The target is a bacterial ATPase: MKKELKTSIEGKTLRMEWTCEAPRDSVFAAFTEKEQLEAWWGPEGWETMIKTFEFQPGGVWHYCMRCVDPAQGDFYGMESWGKAIFRHIHAPNTYSHADYFSDASGAISEHLPGSENVTTFLDHGETTLIVFESTYETEAAVQEVLGMGMKEGFTSQLYRLERLLTKR

The starting minibinder is: SEEVREELRRILEEAREALEEGDKERFKEIARRLQRVIIEDFPPRYLPYSRYFLSSVLSSDGDFDLEEAAEALEERIEVLLR

All structures and effects on binding described here are computational predictions, not measurements.

What does P44->E do in a binder loop, where the proline only grazes target S80?

The modelled interface improves, and this candidate becomes the working design. The glutamate lightly brushes target L112 and the binder shifts position. Binder L54 now rests against target F75, while binder P43 and R45 lose their packing with target L112 and F101, respectively. The benefit may come from the repositioning, since the glutamate itself touches so little.

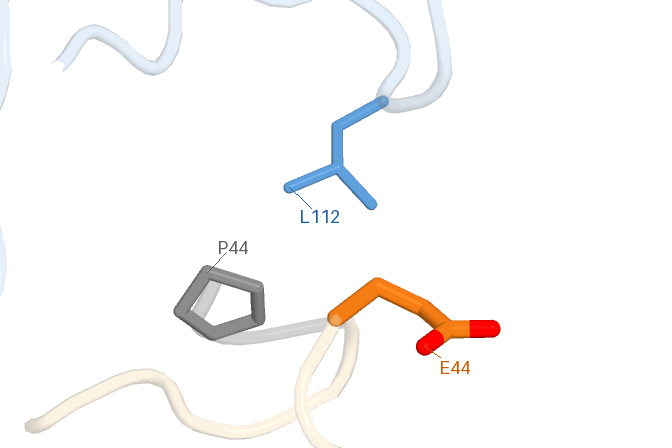
P44->E is shown near target L112, with the old side chain gray, the new one orange and the target blue. These views use one predicted model apiece and draw its polar contacts as dashes; the text goes by what most predictions agree on, which may be fewer bonds.

Binder S55, in helix 3, lies against target Q72 and hydrogen bonds to it. How does S55->N fare?

Computed binding goes down, so serine stays. This candidate cannot be placed reliably on the target, which leaves its contacts unknown. One possibility is that the site has little room for anything larger than serine.

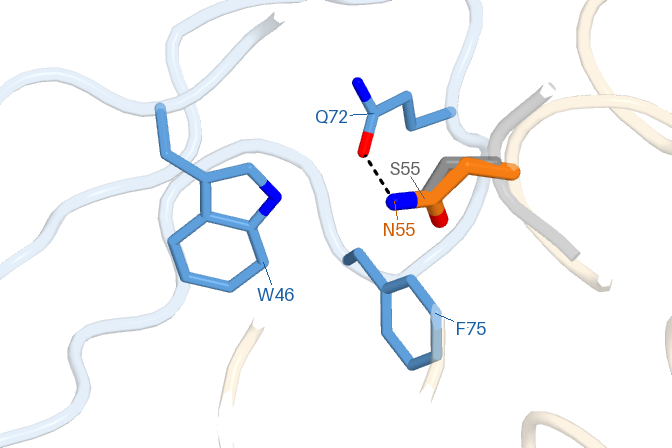
S55->N is shown with target W46, Q72 and F75.

What about L58->I, further along helix 3, where the leucine skims target A71 and Q72?

The modelled interface is about as good as before, and the substitution is not kept. Isoleucine skims the same residues plus target G73, and binder R76 gains a salt bridge with target E152. Such light contact probably does little to distinguish two similar hydrophobic side chains.

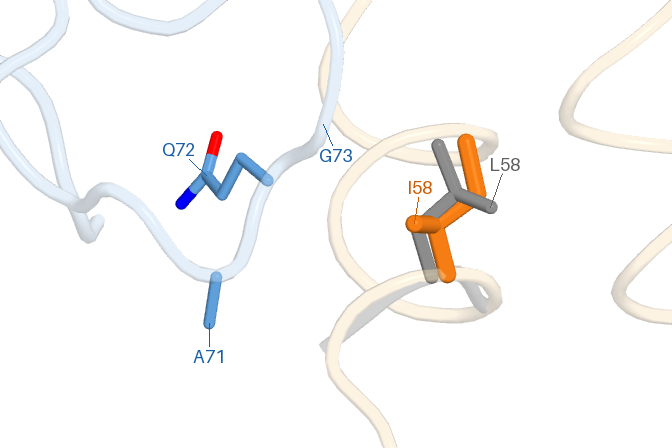
L58->I is shown with target A71, Q72 and G73.

Binder R51, also in helix 3, leans on target F75. What follows from R51->I?

Computed binding goes up sharply, and the substitution enters the working design. Isoleucine nestles against target P43 and W46 as well as F75. Elsewhere, binder E44 meets target H111, and binder Y52 contacts target G42 and hydrogen bonds to target Q157. A proline and two aromatic rings make a largely nonpolar patch, which likely suits a compact hydrophobic side chain much better than a long, charged one.

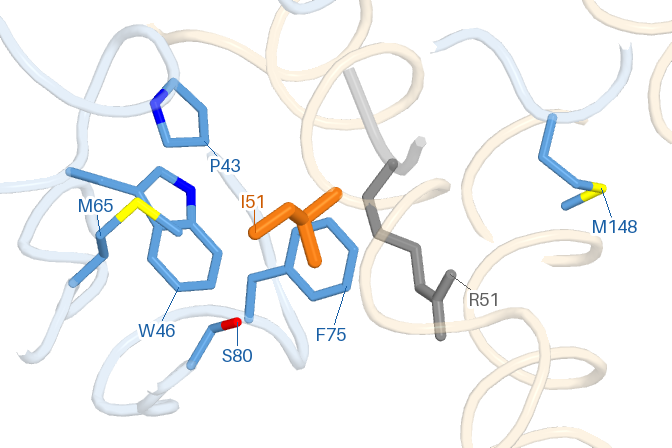
R51->I is shown among target residues including P43, W46 and F75.

In helix 2, binder Q35 hydrogen bonds to the backbone of target Q72 and D74 and sits against D74 and F75. What happens with Q35->L?

It is expected to hurt, and glutamine is retained. Leucine still touches target D74 and F75, but its side chain cannot form hydrogen bonds. Binder I39 and L47 also lose contact with target F75. Both the missing bonds and the disturbed packing nearby may contribute.

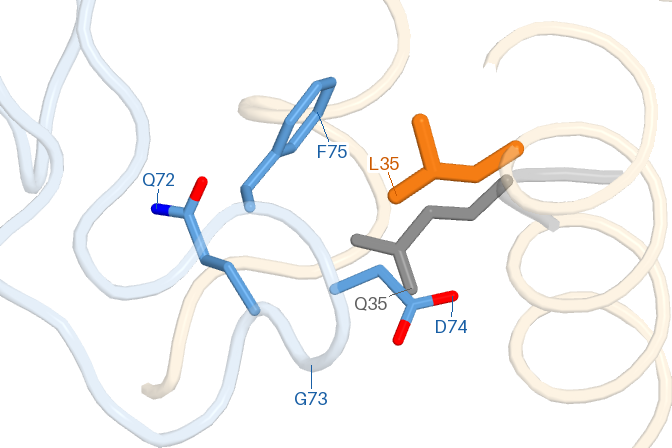
Q35->L is shown with target Q72, G73, D74 and F75.

Binder loop residue R45 forms a salt bridge with target E144. What is the effect of R45->Y?

The modelled interface deteriorates, so the candidate is set aside. Tyrosine lies against target H111, but the salt bridge is gone, as is the hydrogen bond from binder Y46 to target E144. The new ring contact apparently cannot make up for depriving that acidic side chain of its partners.

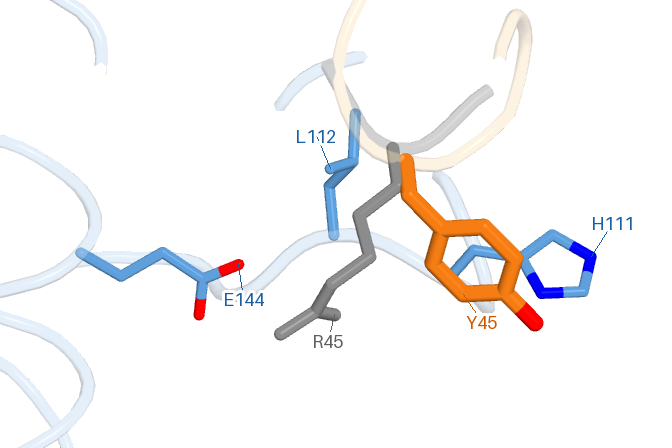
R45->Y is shown with target H111, L112 and E144.

Binder S55 now hydrogen bonds to both W46 and Q72 of the target. What does S55->K bring?

Computed binding goes down steeply, and serine again stays. Lysine trades those bonds for a salt bridge with target D69, the binder shifts, and binder E44 loses its hold on target H111. Taken with the asparagine result, this suggests that a small hydroxyl group fits here and longer polar side chains do not, even when they find an opposite charge.

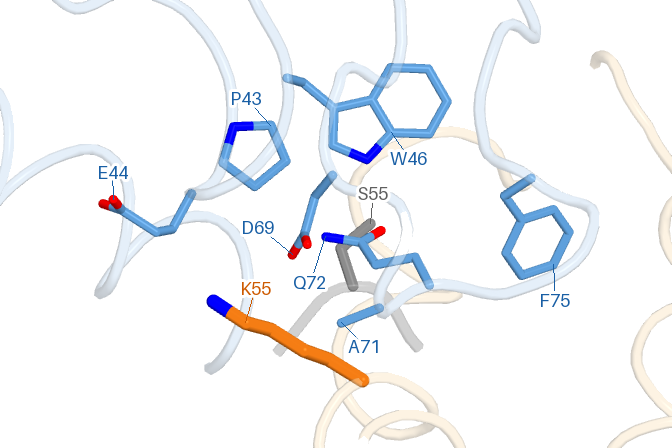
S55->K is shown among target residues including W46, D69 and Q72.

How about S60->Y, in a binder loop where the serine's backbone hydrogen bonds to target D69?

This substitution is expected to hurt and is dropped. The backbone bond survives, and the ring adds no clear contact. Elsewhere, binder Y46 loses its hydrogen bond to target E144, but the local contacts do not explain the result.

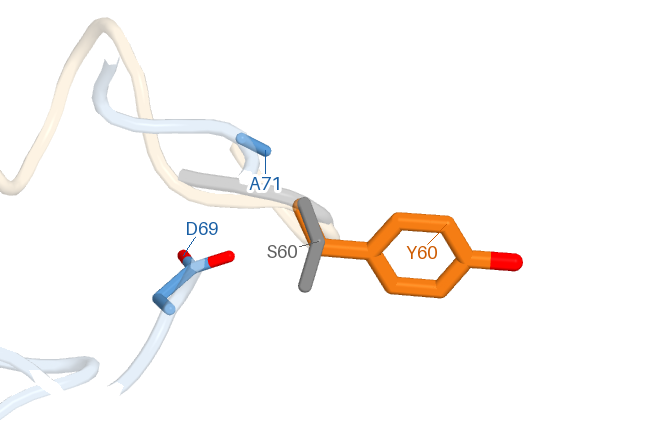
S60->Y is shown with target D69 and A71.

Binder R32, in helix 2, makes only glancing contact with target A71. Does R32->K matter?

Computed binding holds about level, and arginine remains. Lysine touches target A71 just as lightly. Exchanging one long, positive side chain for another probably changes little that the target encounters.

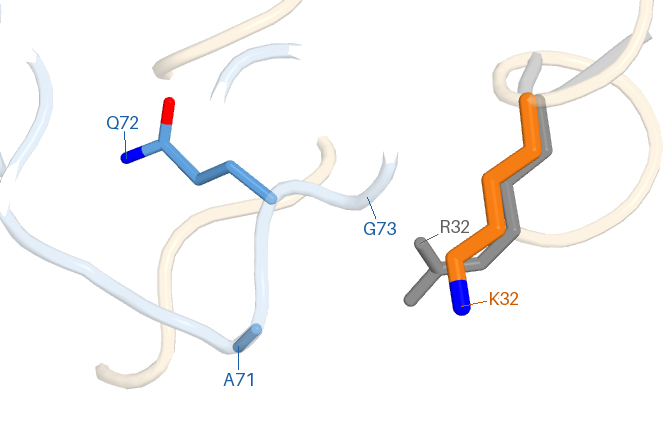
R32->K is shown with target A71, Q72 and G73.

In helix 4, binder R76 lies against target M148, hydrogen bonds to its backbone and forms a salt bridge with target E152. What comes of R76->M?

The modelled interface improves, and methionine is carried forward in the working design. It stays against target M148, while its backbone hydrogen bonds to that of target G147. Binder A72 gains contact with target E152, and binder L80 with target M148. Closer nonpolar packing of helix 4 plausibly outweighs the losses, which include the salt bridge and the hydrogen bond from binder Y52 to target Q157.

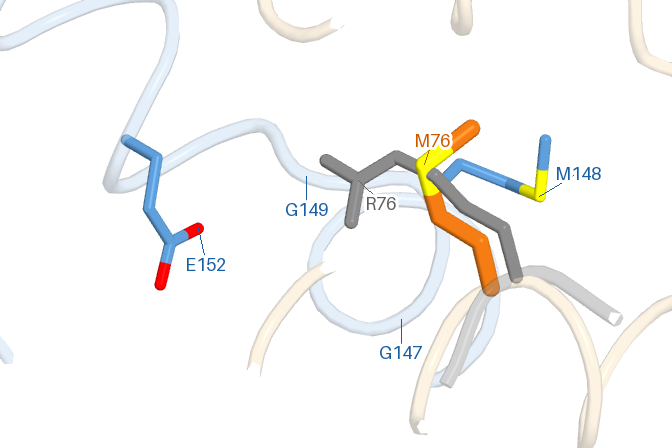
R76->M is shown with target G147, M148, G149 and E152.

A turn further along, binder V79 rests on target G147 and M148. What does V79->I change?

The modelled interface is essentially no better or worse, so valine stays. Isoleucine keeps both contacts and also reaches target E144, while binder R36 loses a salt bridge with target D74. The gain and loss may cancel, or both may be minor.

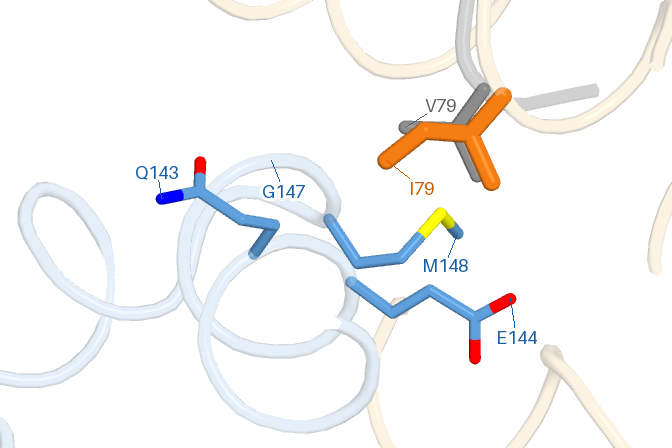
V79->I is shown with target Q143, E144, G147 and M148.

What if E75->R reverses a charge in binder helix 4, where the glutamate just brushes target L146 and G147?

It is expected neither to help nor to hurt, and it is not adopted. Arginine settles against target G147 and forms a salt bridge with target E152. That pairing may return little more than it costs to pull the charges from water and restrain a flexible side chain.

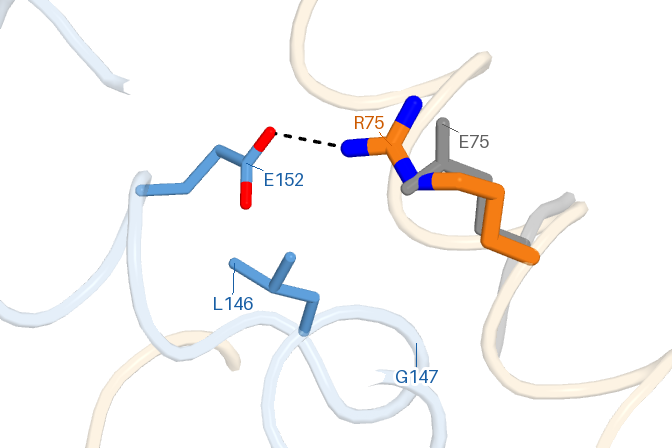
E75->R is shown with target L146, G147 and E152.

Binder A72, in the same helix, touches target E152. How does A72->M turn out?

Computed binding is about the same, and the working design keeps alanine. Methionine spreads across target G147, M148, G149 and E152. These added contacts may be too superficial to count for much.

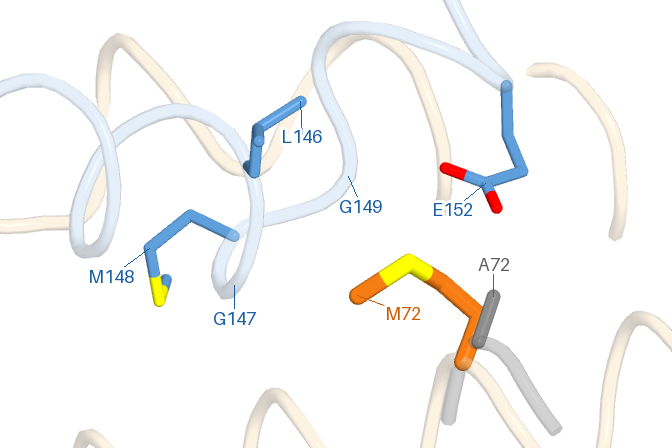
A72->M is shown with target L146, G147, M148, G149 and E152.

Binder L47, in helix 3, sits against target M78. What results from L47->R?

The modelled interface deteriorates badly, so leucine is kept. Arginine finds no stable partner on the target. Binder E44, Y49 and I51 lose their packing with target H111, L112 and P43, respectively, and binder E40 ends up near the similarly charged target D74. Putting a charge in place of this hydrophobic contact seems to unsettle much of the surrounding interface.

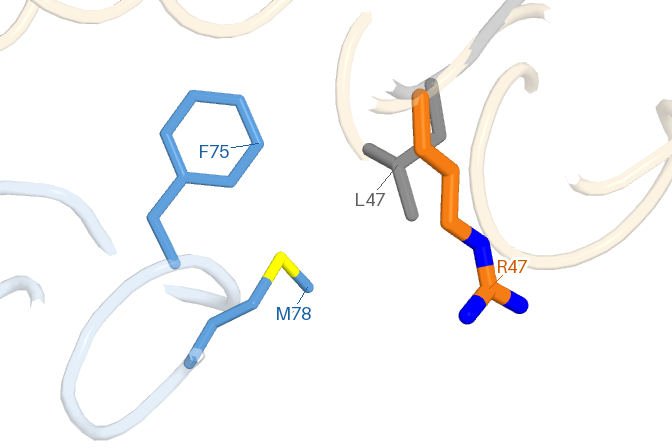
L47->R is shown with target F75 and M78.

Binder Q35 currently hydrogen bonds to the backbone of target Q72 and contacts target D74 and F75. What does Q35->F do?

It is expected to hurt a great deal and is discarded. Phenylalanine contacts target D74, F75 and M78 but offers no hydrogen bond, and binder I39 loses its packing with target D74 and F75. The ring may be crowding its neighbor off that surface.

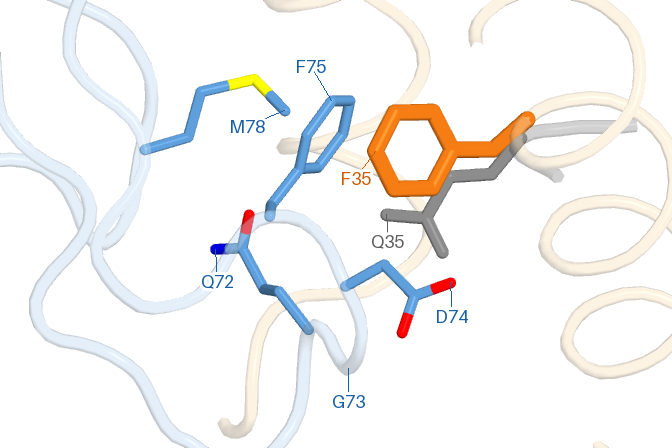
Q35->F is shown with target Q72, G73, D74, F75 and M78.

And what of Q35->Y, which replaces the same glutamine beside target Q72, D74 and F75?

Computed binding goes down by a wide margin, leaving the working design unchanged. Tyrosine hydrogen bonds to the backbone of target Q72 and D74 and lies against target G73, D74 and F75, so lost bonds cannot be the whole explanation. Since leucine, phenylalanine and tyrosine all fare worse, the site probably favors glutamine's combination of a slim, flexible shape and a polar tip.

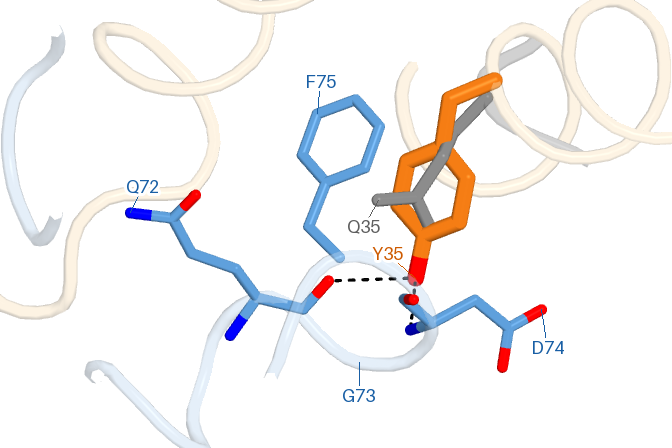
Q35->Y is shown with target Q72, G73, D74 and F75.

Which design comes out best overall?

It is the one carrying P44->E, R51->I and R76->M. Its computed binding is far better than that of the starting design, and its interface is predicted with confidence.

Its sequence is: SEEVREELRRILEEAREALEEGDKERFKEIARRLQRVIIEDFPERYLPYSIYFLSSVLSSDGDFDLEEAAEALEEMIEVLLR

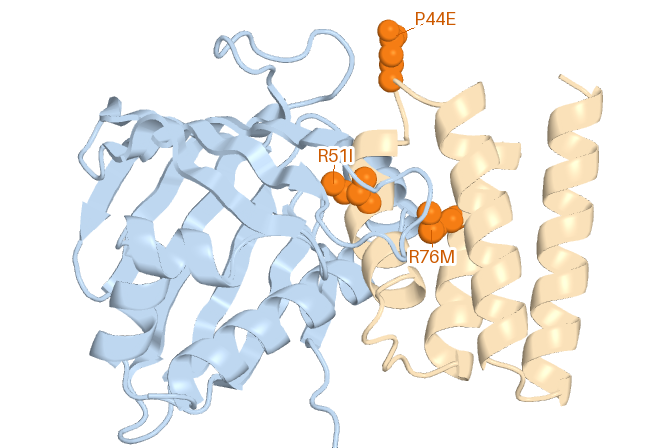
The whole final complex is shown with the target pale blue, the binder pale orange and the substituted side chains as orange spheres.

What does this target want from a binder?

The predictions favor hydrophobic side chains on two target surfaces. In binder helix 3, I51 covers target P43, W46 and F75, with binder L47 against target M78 and binder I39 and L54 adding packing around target F75. In helix 4, binder M76, V79 and L80 gather around target M148. The binder's aromatic Y49, Y52 and F53 also line the interface, though no candidate tests them.

Around this packing, the predictions favor well-fitted polar groups on the binder: glutamine at 35 for the backbone of target Q72, a small serine at 55 for target W46 and Q72, and arginine at 45, alongside Y46, for target E144. Glutamate is preferred to proline at binder position 44.

The substitutions tried at binder positions 32, 58, 72, 75 and 79 make little predicted difference, even when they add contacts or a salt bridge. What the predictions advise against is arginine at 47 or 51, leucine or an aromatic ring at 35, larger side chains at 55, and tyrosine at 45 or 60.